# Reading an antibody interface, mutation by mutation

Our target is 6-carboxy-5,6,7,8-tetrahydropterin synthase from Hyphomicrobiales: MTLEFEVYREFCFEAAHALCDPEHPTGGIYRNLHGHSFRVRVTLRGPRVEGEDWVMDLGKLGRRLALLRETLDHSFLNELDGLGKPTLENLCVFIWRDLEADLPAIFEVGVFRDTCNEGCVLRKR

Our starting binder is an antibody Fv: VH: QVQLVQSGAEVKKPGSSVKVSCKASGYTSGNHSTSWVRQAPGQGLEYLGYITEWNGDTNYNEKFKGRVTITADKSTSTAYMELSSLRSEDTAVYYCARPVRGAPKYRGQMVWGQGTMVTVSS VL: DVVMTQSPLSLPVTLGQPASISCRSSQSLLGLNLKNLLNWFQQRPGQSPRRLIYKASKRASGVPDRFSGSGSGTDFTLKISRVEAEDVGVYYCMQTLQQPRTFGQGTKLEIK

Modelled complex:
């Protein structure tokens, strides 16, 4: 029987987004700006690679996630290309689609706002 | 190499509609938004809106009062901009554009289509 | 809408001399993360626009270092340290803090 493992790394980033006031859609955007701290978990799943004792080199995973963090950190999410509306669900999909070509074993992406006790998890089934 | 190739020039009558296509190639990621910008002859740039192609989220410049519709076909990597109820003022070159994603050597770059001339005349 | 006002609208420059283009916004472009959401574009005659500067001061990859951007809040400047013949064209600022995204009127740079 082949054992399967789930391995993960996390990173945090800070970002802002604007809230739309349906009563005043043309107001100054910076007046509705909100900043949040986000925690991201990326989980890979699979057996150990033939000839290796790991699912993936976690150092390599960490380096790939550092590039993604540079895109997300200190960003204005409303201007982030390819995100759409800055919801947690859209962040999960954005992260997944950014990583999937380089990380085919990707199994789960979680995005959490721990200071608000909320989060979203996108999982492969 | 990322490229955006737009459909050819069009001549339209007032009150009709035009639909301009923008086909992307050379992308390695599915995350992108395509913006549309126009430029009347001898004038500056004017933003129309964008679409986030994977989920269909759109944002439109209210100036066009619902006359603009931006869509995308993920299977062909093609975005579309349709402008209805055409007026002579809508005569312009229409561009699609998006940021280049991927390696740091493309940081800050944008790719623009070659432009599509739309002429509205009676 | 955020109004972007450029000056001058026409800028004749001698080859090898510096050039400076001003852009003023009707509202502050400083986001919560202290980044100014201001872009500069170059449009050479007969060509599509090209991004030169983003976040007010960062050069896009492949843009010569003679181009620089500065400013914060409502007042921004694009500088060319030594104008070359290939710099002829129209320069636009554009804000991306508030929808709709809006451009300045353009500044036509010419060699005199």
């Amino acid at each position: 029987m082949t054992l399967e493992f789930e391995v993960y790394r996390e990173f945090c980033f800070e970002a802002a987004h604007a809230l739309c006031d349906p009563e005043h859609p043309t107001g100054g955007i910076y007046r509705n700006l909100h900043g949040h701290s986000f925690r991201v978990r990326v989980t890979l799943r699979g057996p150990r690679v033939e000839g290796e004792d790991w699912v993936m080199d976690l150092g390599k995973l960490g380096r790939r996630l550092a590039l993604l963090r540079e895109t997300l950190d200190h960003s204005f999410l409303n201007e982030l290309d390819g995100l759409g509306k800055p919801t947690l669900e859209n962040l999960c999909v954005f992260i997944w689609r950014d990583l999937e070509a380089d990380l085919p074993a990707i199994f789960e992406v979680g995005v959490f706002r721990d200071t608000c006790n909320e989060g979203c998890v996108l999982r492969k089934r | 190499q990322v490229q955006l190739v737009q459909s050819g020039a069009e001549v339209k009558k007032p009150g009709s509609s035009v639909k301009v296509s923008c086909k992307a190639s050379g992308y390695t990621s599915g995350n992108h938004s395509t913006s549309w910008v126009r430029q009347a002859p001898g004038q500056g740039l004017e933003y129309l809106g964008y679409i986030t192609e994977w989920n269909g989220d759109t944002n439109y410049n209210e100036k066009f009062k619902g006359r603009v519709t931006i869509t995308a076909d993920k299977s062909t990597s093609t975005a579309y901009m349709e402008l209805s109820s055409l007026r002579s003022e809508d005569t312009a070159v229409y561009y699609c554009a998006r940021p280049v994603r991927g390696a740091p050597k493309y940081r800050g770059q944008m790719v623009w289509g070659q432009g599509t001339m739309v002429t509205v005349s009676s | 809408d955020v109004v972007m006002t450029q000056s001058p609208l026409s800028l004749p420059v001698t080859l090898g001399q510096p050039a400076s283009i001003s852009c003023r916004s009707s509202q502050s472009l400083l986001g919560l993360n202290l980044k100014n959401l201001l872009n500069w574009f170059q449009q050479r005659p007969g060509q599509s626009p090209r991004r030169l500067i983003y976040k007010a001061s960062k050069r896009a990859s492949g843009v010569p270092d003679r181009f620089s951007g500065s400013g914060s809040g409502t007042d921004f400047t694009l500088k060319i340290s030594r104008v070359e013949a290939e710099d002829v064209g129209v320069y636009y600022c554009m804000q991306t803090l508030q929808q709709p995204r809006t451009f300045g009127q353009g500044t036509k740079l010419e060699i005199k």

Let's begin with the site. The heavy chain meets the target's Asp81 to Lys85 loop and a helix carrying Phe94 and Arg97. The light chain lies against target Leu33, His74, Phe76 and Glu79. Numbering is sequential along each chain and follows no antibody scheme.

Every structure and binding outcome you'll meet here is computed, not measured. Each round mutates the best design so far, which I call the template.

## 1. Heavy-chain Arg107Ala and light-chain Thr96Ile

Heavy-chain Arg107 forms a salt bridge with target Glu70, and light-chain Thr96 rests against target Glu79. The paired substitutions are predicted to be roughly neutral for affinity, so the template stays.

The bridge disappears and Ile96 only grazes Glu79. New packing elsewhere, including heavy-chain Pro104 against target Leu67, may compensate.

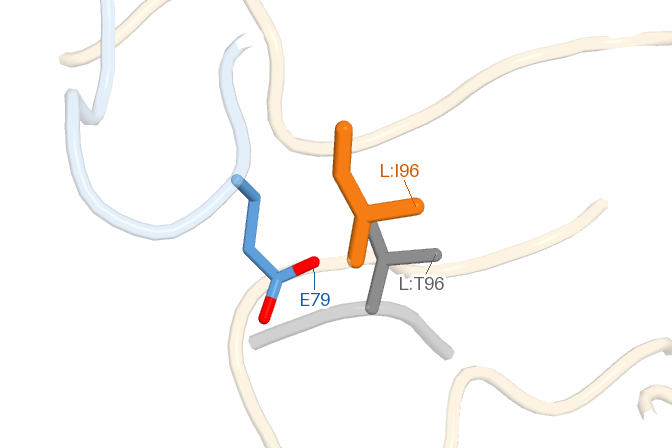
Light-chain Thr96Ile beside target Glu79, with the old side chain gray, the new one orange and target residues blue. These views use one predicted model apiece and draw its polar contacts as dashes; the discussion ignores those that don't recur across predictions.

## 2. Heavy-chain Asn55His

Asn55, in CDR-H2, just brushes target Leu83 and Asn90. If we make Asn55His, the template is expected to remain the better binder.

The variant has no reliable pose, so I can only suggest that the ring fits poorly here.

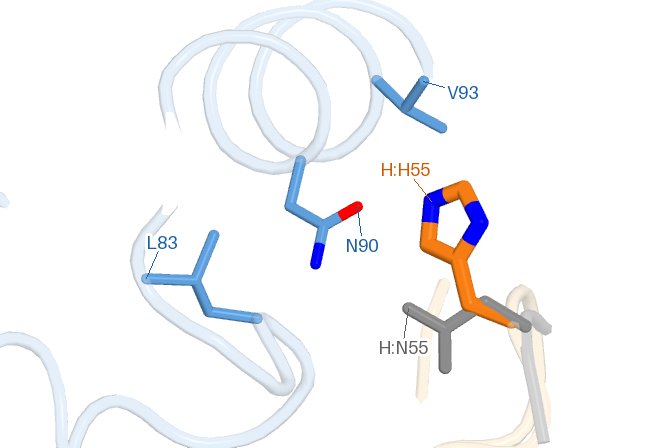
Heavy-chain Asn55His, laid onto the template's pose, near target Leu83, Asn90 and Val93.

## 3. Heavy-chain Asn55Thr

Now the same asparagine, at the edge of target Leu83 and Asn90, becomes threonine. The prediction is that Asn55Thr makes the antibody bind worse.

Again the pose is uncertain. Since a ring and a small branched residue both lose, asparagine's particular shape or hydrogen bonding may support the loop.

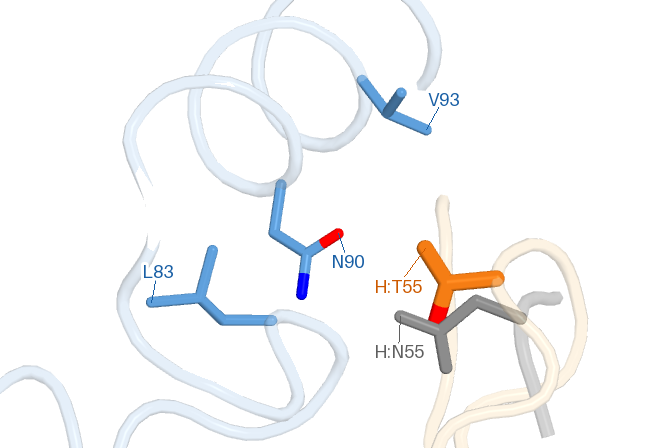
Heavy-chain Asn55Thr near target Leu83, Asn90 and Val93.

## 4. Heavy-chain Gly30Gln

Gly30, in CDR-H1, makes glancing contact with target Arg97. Carrying Gly30Gln, the binder is impaired in predicted binding.

We have no dependable pose to inspect. Perhaps the loop needs glycine's flexibility, or lacks room for a side chain.

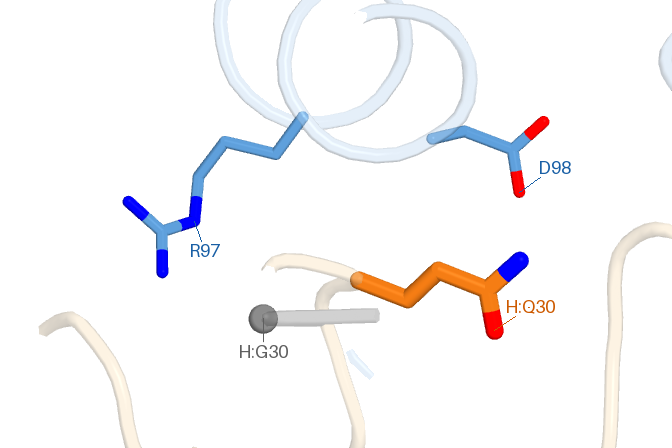
Heavy-chain Gly30Gln near target Arg97 and Asp98.

## 5. Light-chain Leu32Asp

Leu32, in CDR-L1, nestles against target Ala16, Leu33 and His34. Modelled binding after Leu32Asp is about the same, and we keep the template.

Aspartate holds no steady contact, but light-chain Leu30 now reaches target Leu33 and may cover the loss.

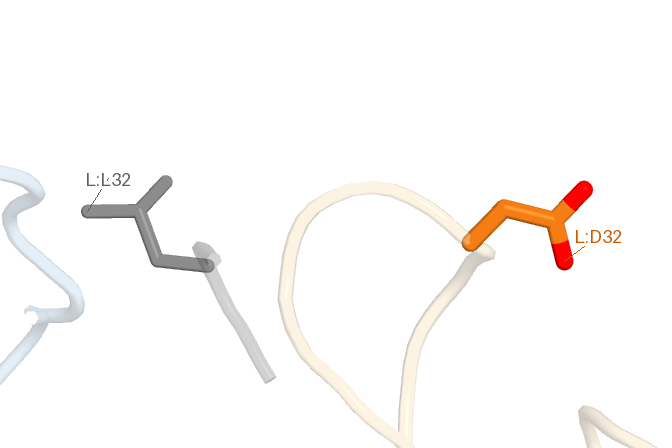
Light-chain Leu32Asp, with the template laid onto the new pose and no target residue close enough to draw.

## 6. Light-chain Arg101Lys

This CDR-L3 arginine lightly touches target Glu79. The prediction flags Arg101Lys as probably looser than the template.

No trustworthy pose emerges. The charge is preserved, so arginine's reach or hydrogen bonding may matter in this setting.

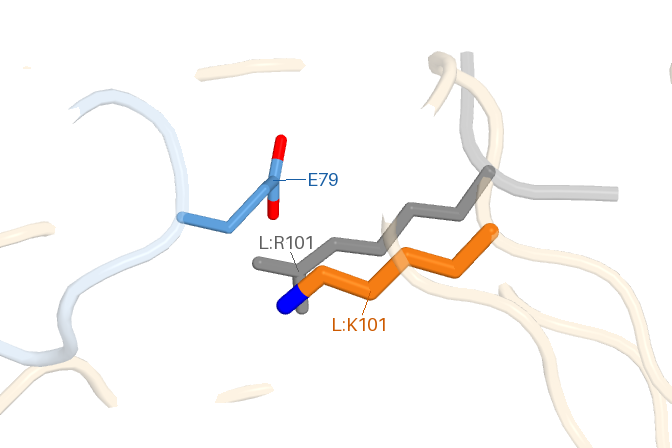
Light-chain Arg101Lys near target Glu79.

## 7. Heavy-chain Ser33Gly and Pro99Ala

Ser33 hydrogen-bonds to the backbone of target Gly82 and, through its own backbone, to target Asp81. Pro99, in CDR-H3, leans on that aspartate. Together the substitutions enhance predicted affinity, and this becomes our template.

Both new residues only skim the target. However, heavy-chain Arg101 gains contact with target Thr71, and light-chain Arg101 bonds to the backbone of target Glu79. Smaller residues may let the interface settle differently, though this round cannot separate the two.

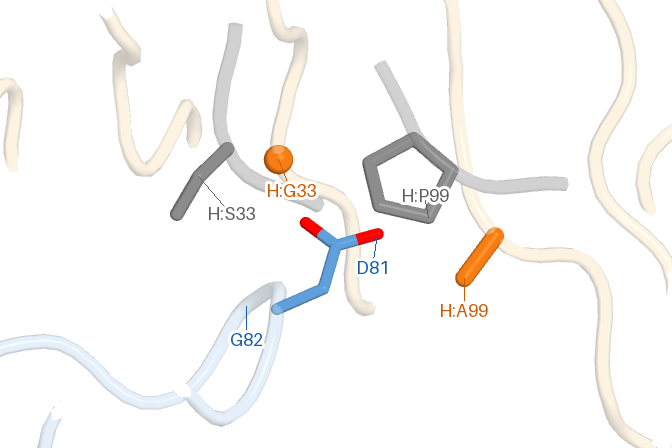
Heavy-chain Ser33Gly and Pro99Ala near target Asp81 and Gly82.

## 8. Heavy-chain Tyr50Phe and light-chain Lys55Glu

Heavy-chain Tyr50 has no lasting target contact, while light-chain Lys55 hydrogen-bonds to the backbone of target Asp73. If both mutations go in, the template is predicted to stay ahead.

Neither new residue engages the target, and both contacts gained in round 7 vanish. Glutamate cannot donate lysine's hydrogen bond, a plausible cause, but the missing tyrosine hydroxyl could also matter.

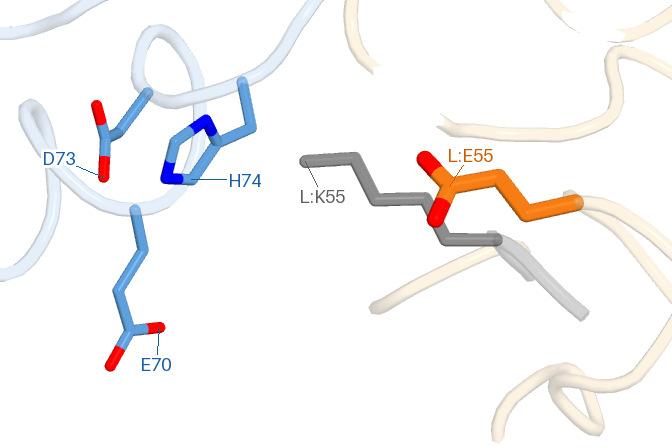
Light-chain Lys55Glu near target Glu70, Asp73 and His74.

## 9. Heavy-chain Gly30Glu and Arg101Ser

The Gly30 backbone now bonds to target Arg97. Heavy-chain Arg101 touches target Thr71 and Phe94, bonds to the Asp81 backbone and forms a salt bridge with Asp98. These mutations are computed to make binding far worse.

Without a reliable pose, we can only infer that adding an acid and removing a base suits this aspartate-bearing surface badly. Losing the glycine may also cost, as in round 4.

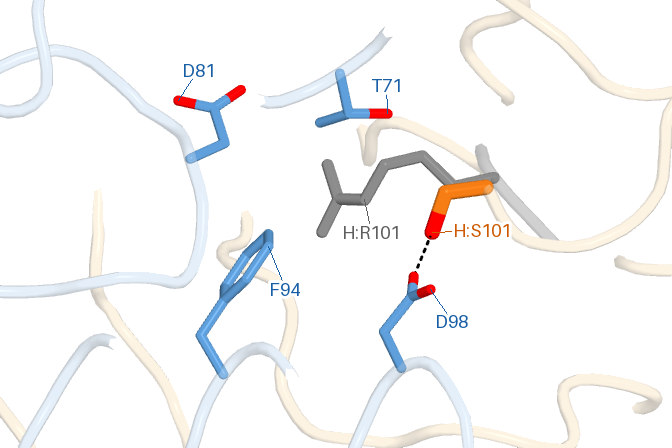
Heavy-chain Arg101Ser near target Thr71, Asp81, Phe94 and Asp98.

## 10. Heavy-chain Arg101Gln and light-chain Gln99Leu

That same arginine changes alongside light-chain Gln99, which brushes target Thr26. Carrying both mutations, the binder falls behind the template in modelled binding.

Gln101 keeps the target's Asp81 backbone and Phe94 but loses Thr71 and the Asp98 bridge. Leu99 finds target Gly27 and Tyr30. The lost charge may outweigh that packing, although neither mutation is tested alone.

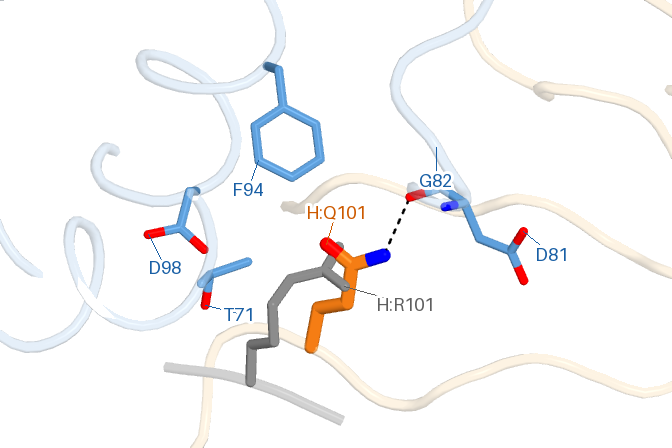
Heavy-chain Arg101Gln near target Thr71, Asp81, Phe94 and Asp98.

## 11. Heavy-chain Gly33Asn and light-chain Arg101Lys

Heavy-chain Gly33 skims target Asp81 and Gly82, and light-chain Arg101 bonds to the backbone of target Glu79. Predicted binding after both mutations is essentially unchanged, so neither is kept.

Asn33 restores the hydrogen bonds serine made, and Lys101 forms a salt bridge with Glu79. Remember that this lysine loses in round 6, so its effect seems to depend on its surroundings.

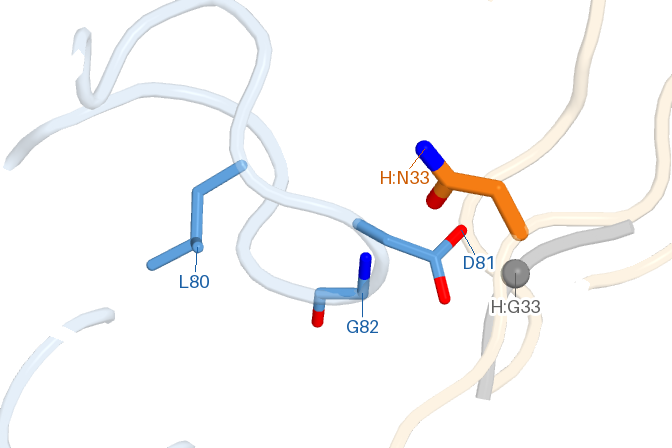
Heavy-chain Gly33Asn near target Leu80, Asp81 and Gly82.

## 12. Heavy-chain Ala99Pro and light-chain Lys35Val

Heavy-chain Ala99 scarcely reaches target Asp81, and light-chain Lys35 lies against target His74. This pair is predicted to bind more tightly and becomes the template.

The restored proline presses on Asp81 again, while valine contacts target His74 and Ser75. Heavy-chain Asn31 also gains a hydrogen bond to target Asp98. Closer packing probably helps, but we cannot divide the credit.

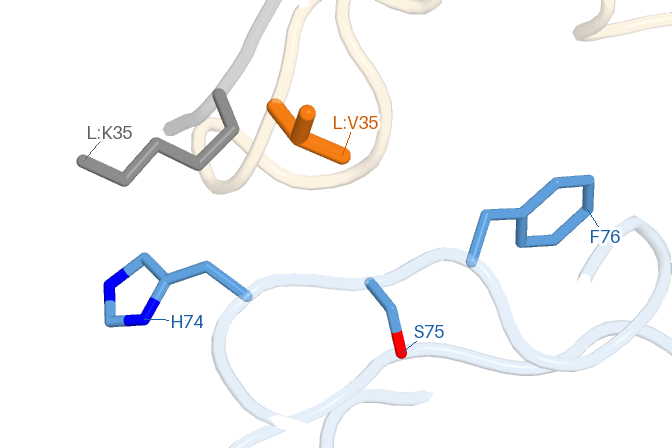
Light-chain Lys35Val near target His74, Ser75 and Phe76.

## 13. Heavy-chain Thr52Asn and Arg107Tyr

Thr52 sits against target Gly82 and Gly84, and Arg107 still pairs with target Glu70. These substitutions sharply reduce predicted affinity.

The pose is unresolved. Round 1 tolerates losing the bridge, so I suspect either asparagine's fit against the glycines or tyrosine's bulk.

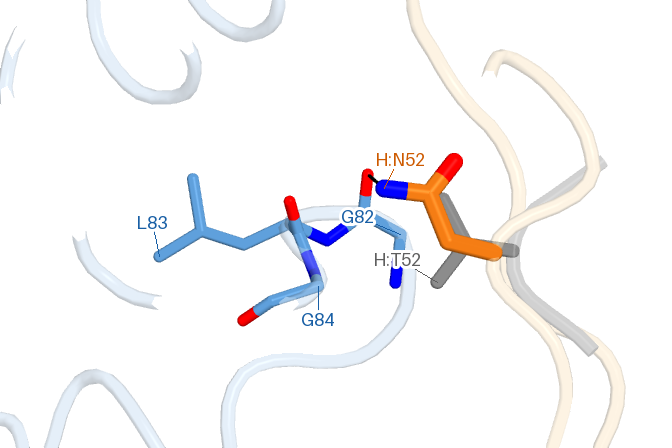
Heavy-chain Thr52Asn near target Gly82, Leu83 and Gly84.

## 14. Heavy-chain Asn31Met and Asp57Thr

Asn31 contacts target Phe94, Arg97 and Asp98, hydrogen-bonding to Asp98 and the Phe94 backbone. Asp57 grazes target Gly84 and Lys85. If we change both, the template is expected to remain the better binder.

Methionine trades those bonds for broader packing that reaches target Gly82, Leu83 and Val93. Thr57 has no steady partner, and heavy-chain Trp54 loses target Arg97. Either mutation could be responsible.

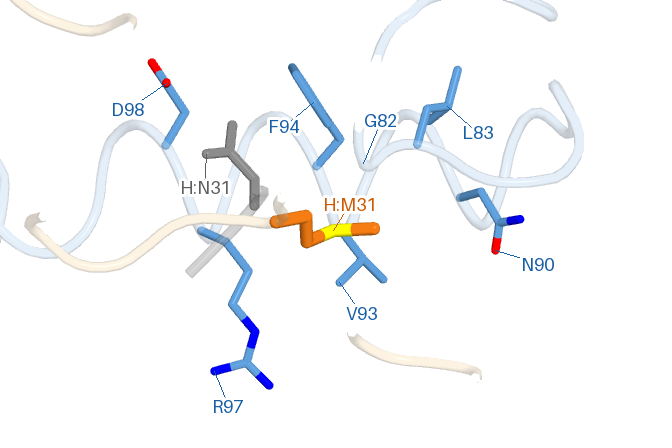
Heavy-chain Asn31Met near target Gly82, Leu83, Val93, Phe94, Arg97 and Asp98.

## 15. Heavy-chain Thr28Tyr and Asp57Leu

Both residues touch lightly, Thr28 at target Ala101 and Asp57 at target Gly84 and Lys85. The pair is computed to make the antibody bind far worse.

Tyr28 finds no stable contact, and Leu57 rests on Gly84. These contacts don't explain so large a drop, though losing a negative charge near Lys85 would fit round 14 too.

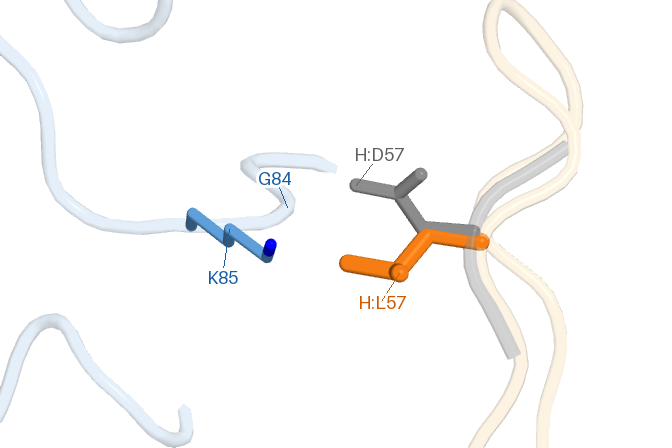
Heavy-chain Asp57Leu near target Gly84 and Lys85.

## 16. Light-chain Gly31Val

Gly31, in CDR-L1, has no consistent contact with the target. Carrying Gly31Val, the binder is greatly improved in predicted binding, and we have a new template.

Valine packs against target Leu33 and Phe76, and light-chain Thr96 gains a hydrogen bond to target Glu79. This single mutation earns the credit, probably by covering hydrophobic surface that glycine leaves open.

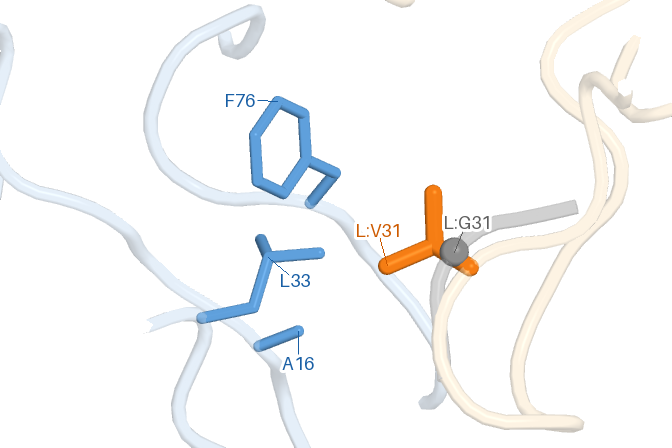
Light-chain Gly31Val near target Ala16, Leu33 and Phe76.

## 17. Heavy-chain Asn31Phe

Asn31 still touches target Arg97 and bonds to target Phe94 and Asp98. The prediction marks Asn31Phe as probably indistinguishable from the template, which we keep.

The ring contacts target Gly82, Val93, Phe94 and Arg97, apparently balancing the lost hydrogen bonds. That tolerance hints that Asp57Thr contributes to the loss in round 14.

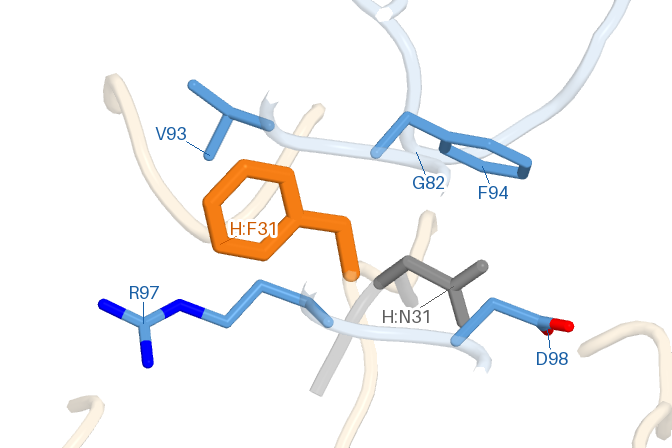
Heavy-chain Asn31Phe near target Gly82, Val93, Phe94, Arg97 and Asp98.

## What this target wants

The best design overall comes from round 16: VH: QVQLVQSGAEVKKPGSSVKVSCKASGYTSGNHGTSWVRQAPGQGLEYLGYITEWNGDTNYNEKFKGRVTITADKSTSTAYMELSSLRSEDTAVYYCARPVRGAPKYRGQMVWGQGTMVTVSS VL: DVVMTQSPLSLPVTLGQPASISCRSSQSLLVLNLVNLLNWFQQRPGQSPRRLIYKASKRASGVPDRFSGSGSGTDFTLKISRVEAEDVGVYYCMQTLQQPRTFGQGTKLEIK

It carries heavy-chain Ser33Gly and light-chain Gly31Val and Lys35Val, and is predicted to bind far better than the start.

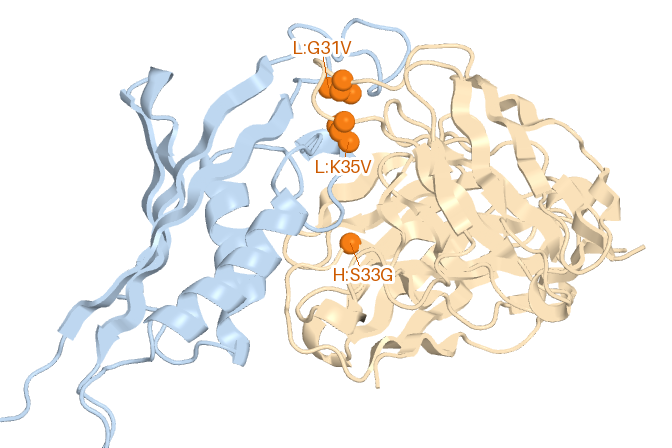
The whole final complex, with the target pale blue, the binder pale orange and side chains that differ from the start as orange spheres.

So what should you take away? On the light chain, the predictions most clearly favor a compact hydrophobic residue, valine, at position 31, against target Leu33 and Phe76. With less certainty, they favor valine at 35 by target His74 and Ser75, lysine at 55 by the target's Asp73 backbone, and arginine at 101 by target Glu79 and Asp81.

On the heavy chain, the favored design places Arg101 across target Thr71, Asp81 and Phe94, and Trp54 against the target helix at Val93 and Arg97. Compact heavy-chain Gly33, Thr52 and Pro99 line the target's Asp81 to Gly84 loop. Heavy-chain position 31 accepts either hydrogen bonding or aromatic packing.

The predictions argue against replacing heavy-chain Gly30 or Asn55 and, from paired mutations only, against removing the charges of heavy-chain Asp57, heavy-chain Arg101 or light-chain Lys55. Several of these residues hardly touch the target, so don't take a light contact as permission to mutate.